# Side-chain chemistry at a nanobody interface with a VapC toxin

A binder for this site has to cover hydrophobic side chains that lie among amides and charged groups on a largely helical surface. Burying the former is generally favorable, whereas burying the latter costs them their water unless the binder supplies a partner. The target is a VapC family toxin from a type II toxin-antitoxin system of Saprospirales, possibly a single domain of it, and the binder is a nanobody. All structures and effects described here are predictions, and none rests on measurement.

Target sequence: MNGKFLLDTNAVIGLLGGDAGLVQLLQSAVWVGVPVIVELEFLSFPNLSSSDEVLFAQFKNRVEIISLDAADTALLQQIIQLRRGFNLKLPDTIIAATALQRQAALLSNDAVFRRISSLSLQTF

Starting nanobody: EVQLVESGGGLVQAGGSLRLFCAASGFTFGWILMAWLRQAPGKRREWVALILDEENPEYADSVKDRFTISRDNAKNTVSLQMNSLKPEDTAIYFCARLALGKDPLWGQGTQVTVSS

Co-folded model of the target and the binder:
């Protein structure tokens, strides 16, 4: 484990909800990333309180939010290859490709990611 | 059991300083948003300061530039340095742990009284 983690939406929810296992796992992290599609999904929840929004804003200051940039042709190509090769939904391919690009363990309980053997997958 | 214990409150004259401490136990500290809130007599609890990591604290406008929040993850403590105190700062000060979708978990509070 190189101390680099990429979080899916459920990992963000668990961490910010105080899940002791996630907090403990991430204590020694040297890098934590969140794909921008995960931020969009989180902030789109209809019942976020003002307290929840403050919490997420503080969280954003401690992590790297990773954009999907049209100029990043290597990432875009990897997303296309993963989608074709594993028949994954587009959001999942973006998340997985981002983890691979950053050489990070993907924190996710979603079984679909097991299809990608090159992906370092950490369940929680 | 999760516990938050505040200390360091007391009586101080206007213009003075106090330092509050919050000792946390029963949970892993590092990725937990911690805060100081206060409640003056007859008023709602209000945010004073919050901190997820040492580089990005956030403050209510009423205390900005006078108060400094800090945390020590090795000791599981949060502190609040309060300078240039005003009678309006008189309140019970609470340390809180904030979690998504949950009410804050509070300590017992520590009284700060600023006399003119």
């Amino acid at each position: 484990m190189n101390g680099k983690f990429l979080l899916d939406t459920n990992a963000v929810i668990g961490l910010l909800g105080g899940d002791a296992g996630l907090v403990q796992l991430l204590q020694s992290a040297v890098w934590v990333g969140v794909p921008v599609i995960v931020e969009l999904e989180f902030l789109s929840f209809p019942n976020l309180s003002s307290s929840d929004e403050v919490l997420f804003a503080q969280f954003k200051n401690r992590v790297e939010i990773i954009s999907l940039d049209a100029a990043d042709t290597a990432l875009l190509q990897q997303i296309i290859q993963l989608r074709r090769g594993f028949n994954l939904k587009l959001p999942d391919t973006i998340i997985a490709a981002t983890a691979l690009q950053r050489q990070a363990a993907l924190l996710s309980n979603d079984a679909v990611f097991r299809r990608i053997s090159s992906l370092s997958l950490q369940t929680f | 059991e999760v516990q938050l214990v505040e200390s360091g409150g007391g009586l101080v004259q206007a213009g003075g300083s106090l330092r509050l401490f919050c000792a946390a136990s029963g949970f892993t500290f590092g990725w937990i948003l911690m805060a100081w809130l206060r409640q003056a007599p007859g008023k709602r609890r209000e945010w004073v300061a919050l901190i997820l990591d040492e580089e990005n604290p956030e403050y209510a406008d009423s205390v900005k530039d006078r108060f400094t929040i800090s945390r020590d993850n090795a000791k599981n403590t949060v502190s609040l340095q309060m300078n240039s105190l005003k009678p309006e700062d008189t309140a019970i000060y609470f340390c809180a742990r904030l979690a998504l979708g949950k009410d804050p978990l509070w300590g017992q509070g520590t009284q700060v009284t600023v006399s003119s």

Numbering runs sequentially along each chain and follows no antibody scheme. In the starting model, the binder's CDR1 loop lies against the target around V23 and F59, CDR2 follows the helix bearing target Q58 and R62, and CDR3 reaches target L16 and F42. Every edit is to the binder. Each variant is built on and compared with the reference, meaning the best design so far, and its edits are carried forward only if it improves on that design.

## The loops around the target's helices

The L50D variant is predicted to associate with the target less readily than the reference. In CDR2, L50 rests against target V54 and Q58. The aspartate hydrogen-bonds to Q58 but leaves V54, while elsewhere binder D53 gains a salt bridge to target R62 and binder I32 loses touch with target V23. The new polar contacts apparently do not repay the lost nonpolar packing.

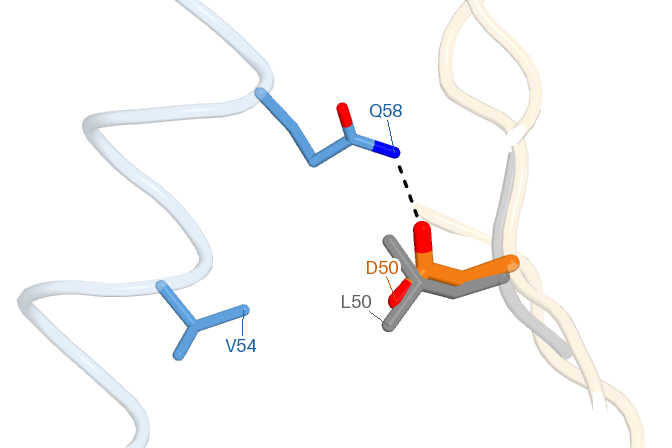
L50D beside target V54 and Q58, with the old side chain in gray, the new one in orange and target residues in blue. Dashes in these pictures mark polar contacts in a single prediction; the text follows the consensus of the predictions, so the two can differ.

E58D+L100Q yields a binder expected to grip the target less firmly than the reference. Binder E58, in CDR2, hydrogen-bonds to target Q58, which the shorter aspartate only grazes. In CDR3, Q100 keeps the leucine's backbone hydrogen bond to target L16 and its packing on L16, F42 and D52, but loses target I13. The contact between binder I32 and target V23 also lapses. Either edit could account for the decline.

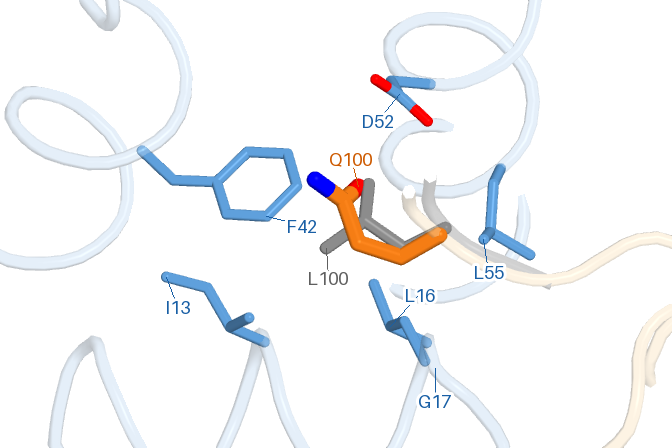
L100Q among target I13, L16, F42 and D52.

Carrying T28I+G30S, the binder is predicted to attach more firmly. Both edits lie in CDR1. The isoleucine keeps the threonine's contacts with target V23 and Q27 and adds Q24. Where G30 merely brushes the target, S30 makes a backbone hydrogen bond to target R62. Extra packing and the new bond may both contribute, and their shares cannot be separated. Binder I32 again leaves V23, so that contact seems dispensable. This variant becomes the reference.

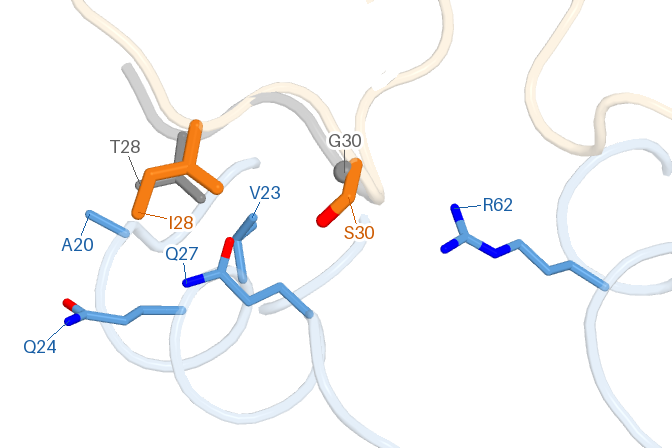
T28I+G30S near target V23, Q24, Q27 and R62.

For W31L+A99E, the computed effect on binding is strongly unfavorable. W31, in CDR1, nestles among target L15, V23, L26, V32, F59, R62 and V63 and hydrogen-bonds to the backbone of L26, while A99, in CDR3, lies against target G17. The variant has no reliable bound model, so its new contacts are unknown. Leucine lacks the indole's breadth and its hydrogen-bond donor, and glutamate brings charge close to the target backbone. Either could be disruptive.

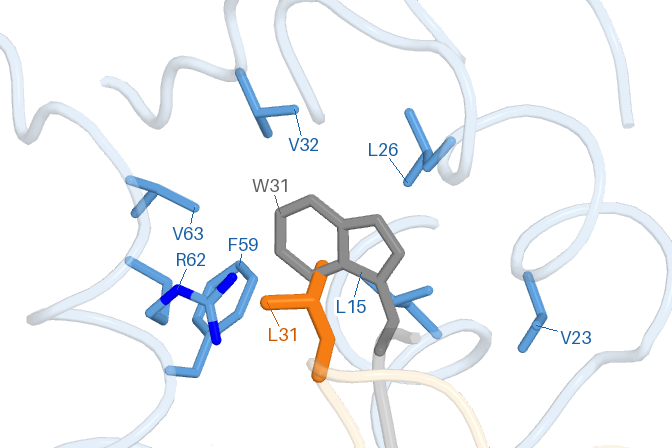
W31L with target L15, V23, L26, V32, F59, R62 and V63.

## CDR2 and the helix bearing target Q58

The L52T variant is modelled as associating far less readily than the reference. Binder L52 packs against target F59 and R62 and makes a backbone hydrogen bond to Q58. Threonine still touches R62 and hydrogen-bonds to Q58, but no longer reaches F59. The size of the loss suggests that leucine's contact with the aromatic ring matters, and that a polar bond is a poor replacement.

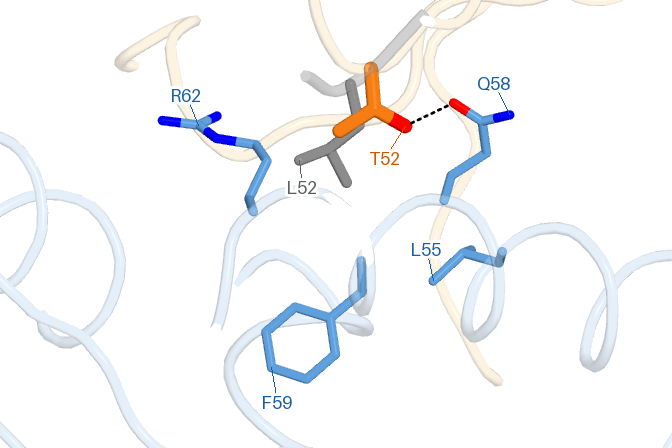
L52T beside target L55, Q58, F59 and R62.

I51H gives a binder with a weaker predicted grip than the reference. Both side chains at this CDR2 position make only glancing contact with target Q58, so direct contacts do not explain the result. Binder I28 does lose target Q24, and binder L52 loses target R62, which may mean that histidine disturbs the way the loops are supported.

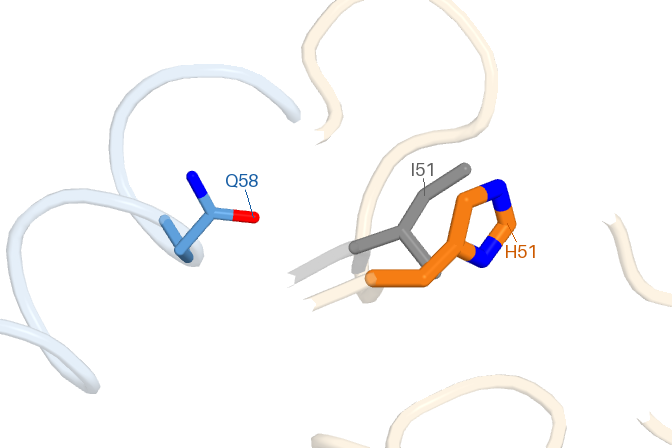
I51H near target Q58.

With E58T, the binder is expected to attach about as firmly as before, and the reference stands. Threonine preserves the hydrogen bond that binder E58 makes to target Q58. A neutral hydroxyl evidently serves about as well as a carboxylate, which suggests that the position has no particular need for negative charge.

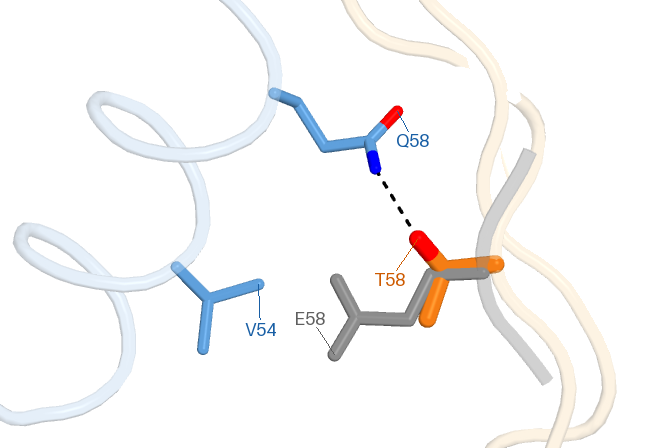
E58T beside target V54 and Q58.

The predicted effect of D53L on the complex is strongly unfavorable. Aspartate and leucine both lie against target N61 and R62, yet in the variant binder L52 and N56 lose their backbone hydrogen bonds to target Q58. A bulkier, nonpolar side chain may sit poorly against these polar neighbors and pull CDR2 out of register with the helix.

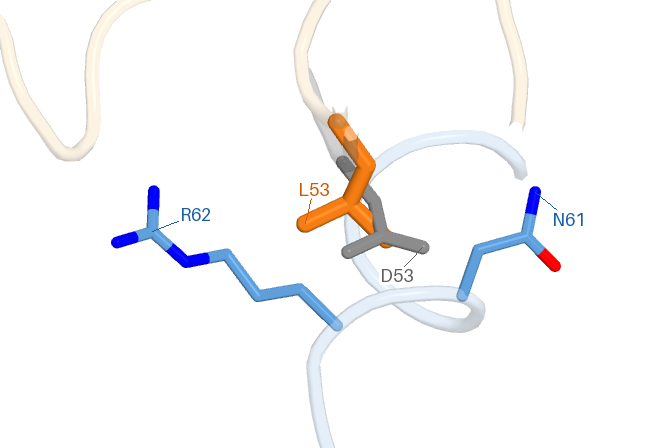
D53L against target N61 and R62.

## The flanking loops, CDR1 and CDR3

The G101Y+K102V variant is predicted to associate about as readily as the reference, and is not carried forward. In CDR3, G101 only skims target D52, and the tyrosine, for all its size, does no more than skim F45, L48 and D52. Valine gives up the hydrogen bond from K102 to the backbone of target G17 and finds no lasting contact. Both positions appear tolerant, although a gain at one could mask a loss at the other.

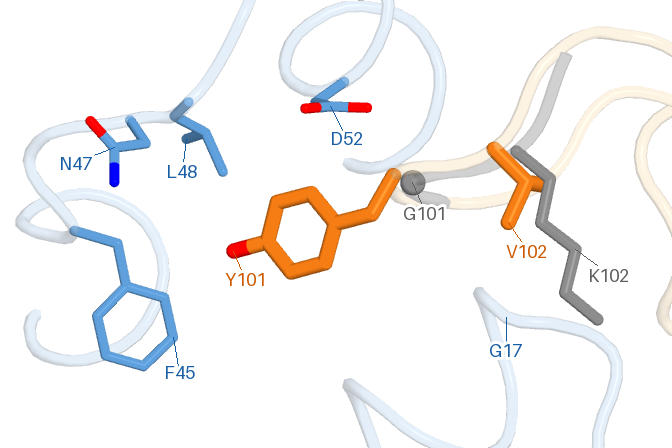
G101Y+K102V near target G17, F45, L48 and D52.

L33D yields a binder expected to hold the target far less firmly than the reference. L33, in CDR1, packs against target L55 and Q58, and with aspartate in its place no trustworthy bound arrangement emerges. The likely difficulty is that a carboxylate would have to shed water beside a leucine that offers nothing in return.

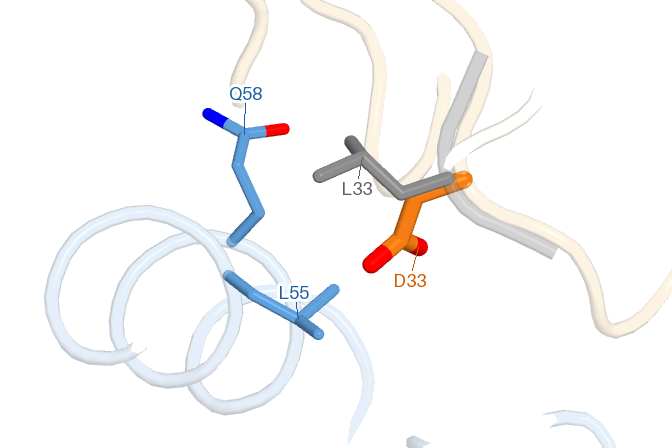
L33D beside target L55 and Q58, with the variant laid onto the earlier design's pose.

Carrying S30N, the binder attaches with roughly equal firmness in the prediction, so serine is retained. S30 bonds to target R62 through its backbone. Asparagine also hydrogen-bonds to R62, packs against target Q27 and bonds to that residue's backbone, while binder N56 loses its backbone bond to target Q58. The added contacts bring no net benefit, perhaps because water satisfies these polar groups just as well.

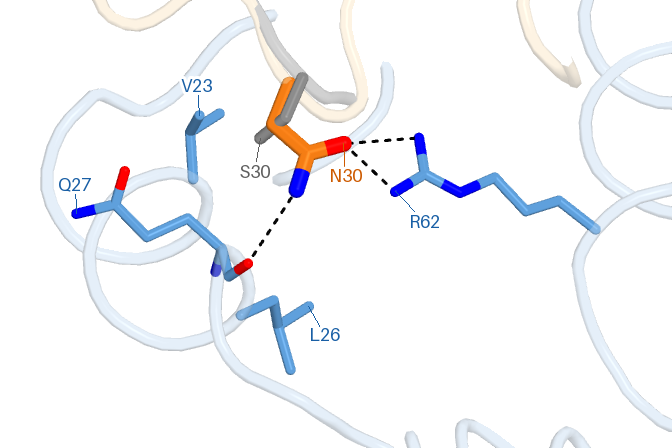
S30N near target V23, L26, Q27 and R62.

For L100G, the modelled effect on binding is unfavorable. Glycine keeps the backbone hydrogen bond to target L16 but forfeits the leucine's packing on target I13, L16, F42 and D52. CDR2 also loosens, with binder L52 leaving target R62 and both L52 and N56 losing their backbone bonds to target Q58. The main-chain bond alone seems insufficient to seat CDR3 as the leucine does.

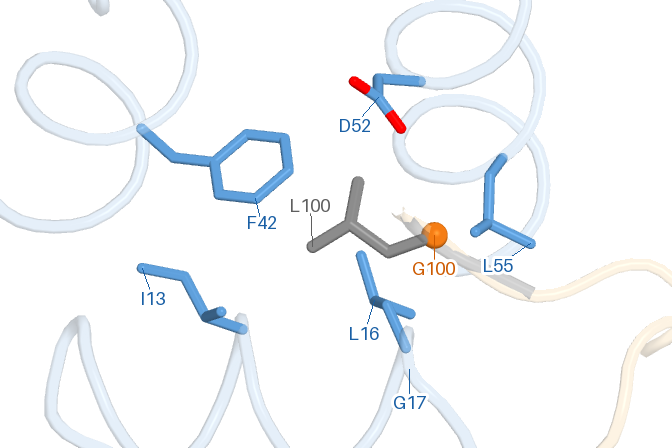
L100G among target I13, L16, F42 and D52.

## Side chains across the three loops

The L52V variant is predicted to associate far less readily than the reference. Valine touches only target Q58, giving up the leucine's packing on F59 and R62 and its backbone bond to Q58. Binder S30 and N56 lose their backbone bonds to the target as well. Valine is nonpolar yet fares much like the similarly shaped threonine, so the position probably needs leucine's reach, which these short, β-branched side chains lack.

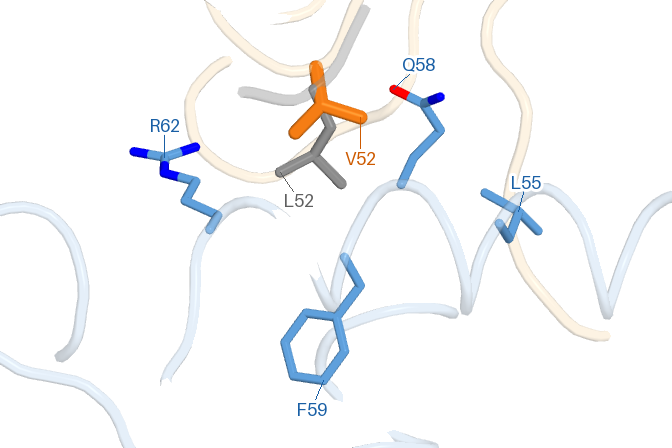
L52V beside target L55, Q58, F59 and R62.

D53S produces a binder whose computed grip roughly matches that of the reference, which is kept. Serine stays against target R62 and lets go of N61, and no other contact is lost. The aspartate's charge therefore appears unnecessary, even beside an arginine. Taken with D53L, this points to a preference for a small polar residue.

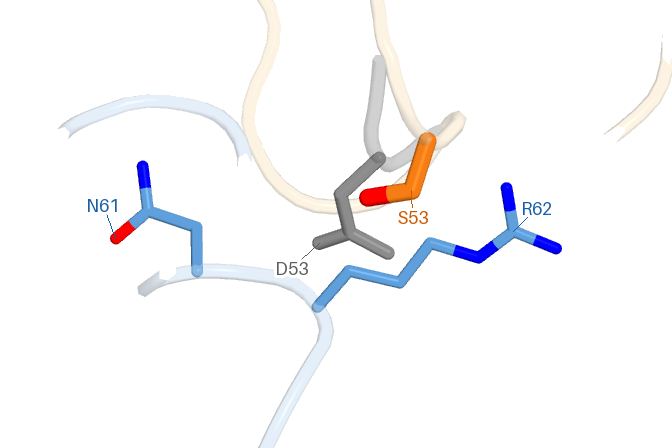
D53S against target N61 and R62.

With W31V+G101K, the binder is expected to attach far less firmly. No dependable bound model is obtained. Valine is much too small to span the tryptophan's hydrophobic surroundings and cannot bond to the backbone of target L26 through its side chain, while lysine replaces a glycine that hardly meets target D52. Both variants that remove W31 fare very poorly, which makes it the chief suspect, though neither changes it alone.

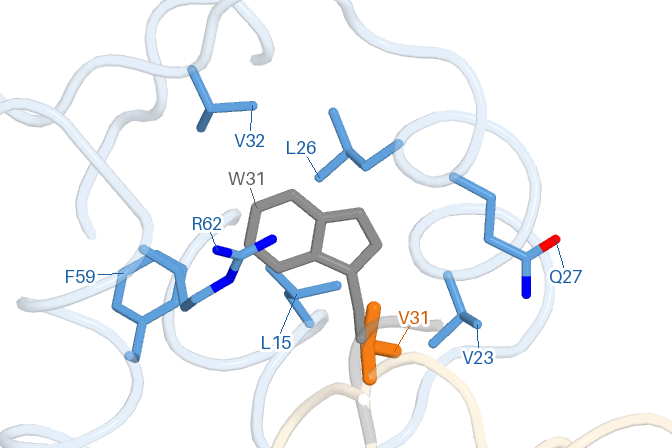
W31V with target L15, V23, L26, V32, F59 and R62.

For L100Q on its own, the predicted effect is unfavorable. As before, glutamine keeps the backbone bond to target L16 and the packing on L16, F42 and D52, but loses I13. This edit is thus sufficient to cause a decline without E58D. An amide probably suits the largely nonpolar recess less well than leucine's branched hydrocarbon tip.

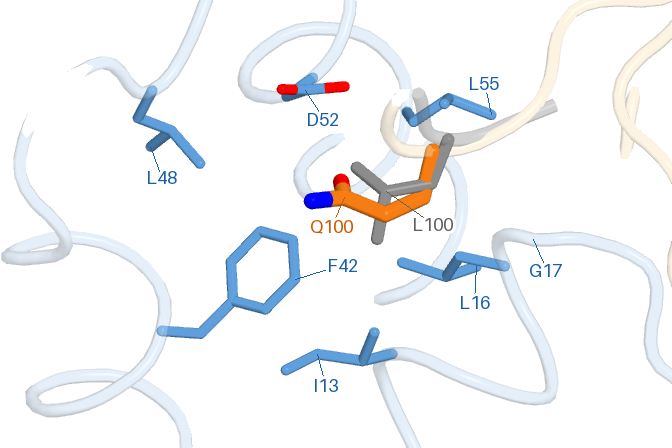
L100Q among target I13, L16, F42, L48 and D52.

The A99L variant is predicted to associate more readily than the reference. Leucine lies against target G17, as alanine does. Elsewhere, binder S30 gains a hydrogen bond to target R62 and binder N56 loses its backbone bond to target Q58. These changes do not clearly explain the gain, but glycine leaves the target backbone exposed, and a larger nonpolar side chain may cover it more fully. This variant becomes the reference.

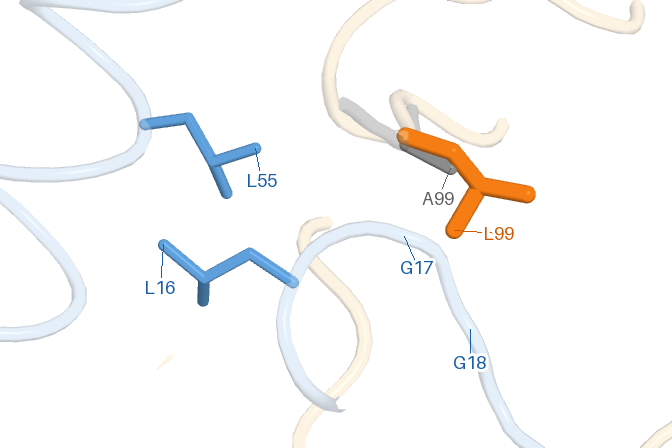
A99L near target L16, G17, G18 and L55.

L33Q+L100M yields a binder modelled to grip the target less firmly than the reference. Q33 keeps target L55 but loses Q58, and M100 keeps the leucine's other contacts but misses target I13. Binder N56 regains its bond to target Q58 and L99 reaches target G18, whereas binder S30, E58 and G101 each lose a hydrogen bond to the target. Added polarity at position 33 and altered shape at position 100 are both plausible causes.

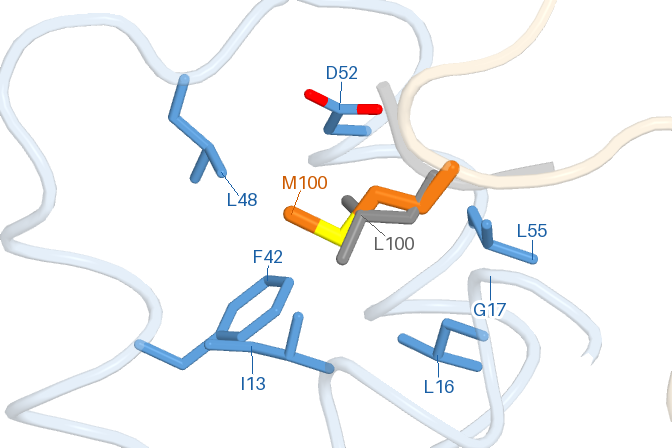
L100M among target I13, L16, F42, L48 and D52.

Carrying I28P, the binder is expected to attach more firmly. I28 rests on target V23 and Q24, whereas proline rests on A20 and V23. Binder W31 picks up packing on target V23, although S30 loses the bond to R62 that it gained with A99L. Proline faces a more nonpolar pair of residues, and its ring may also stiffen CDR1 in a shape that seats the tryptophan well. The edit is carried forward.

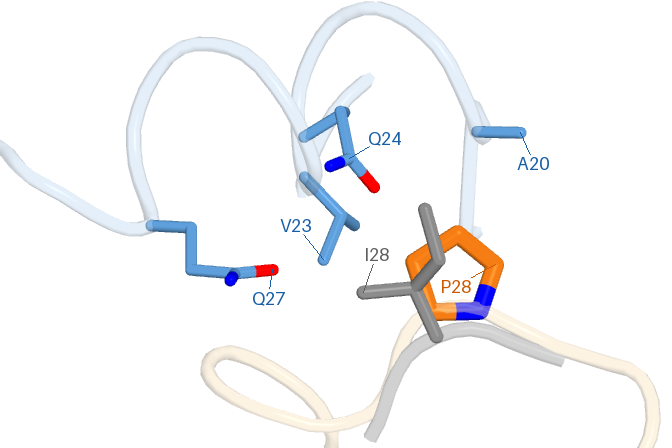
I28P near target A20, V23, Q24 and Q27.

## The resulting interface

The best design overall differs from the start by T28P+G30S+A99L. It is predicted to bind far better than the starting nanobody, and its interface is modelled with confidence.

Final nanobody: EVQLVESGGGLVQAGGSLRLFCAASGFPFSWILMAWLRQAPGKRREWVALILDEENPEYADSVKDRFTISRDNAKNTVSLQMNSLKPEDTAIYFCARLLLGKDPLWGQGTQVTVSS

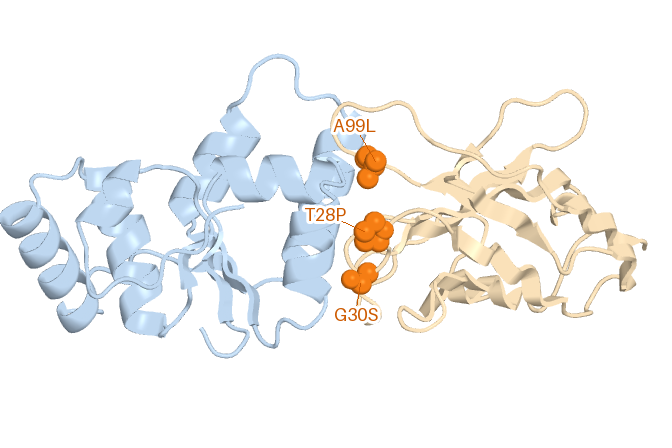
The final complex, with the target in pale blue, the binder in pale orange and the side chains that differ from the start as orange spheres.

The predictions favor a binder built around well-fitted hydrophobic side chains. W31 fills the patch around target L26 and F59, and appears central, although it is only ever edited alongside another residue. L33 covers target L55, L52 reaches target F59, and L100 extends to target I13 while its backbone bonds to L16. Leucine at position 50 also outperforms aspartate. Around these, the models favor proline at position 28, against target A20 and V23, and leucine at position 99, over target G17 and G18.

The polar positions allow more latitude. Serine or asparagine serves at binder position 30, aspartate or serine at 53, and glutamate or threonine at 58, while positions 101 and 102 accept a joint change. The predictions argue against negative charge at 33 or 50, histidine at 51, short β-branched residues at 52, a bulky nonpolar residue at 53, and glycine or glutamine at 100. On this surface, they do not favor trading nonpolar packing for an additional hydrogen bond.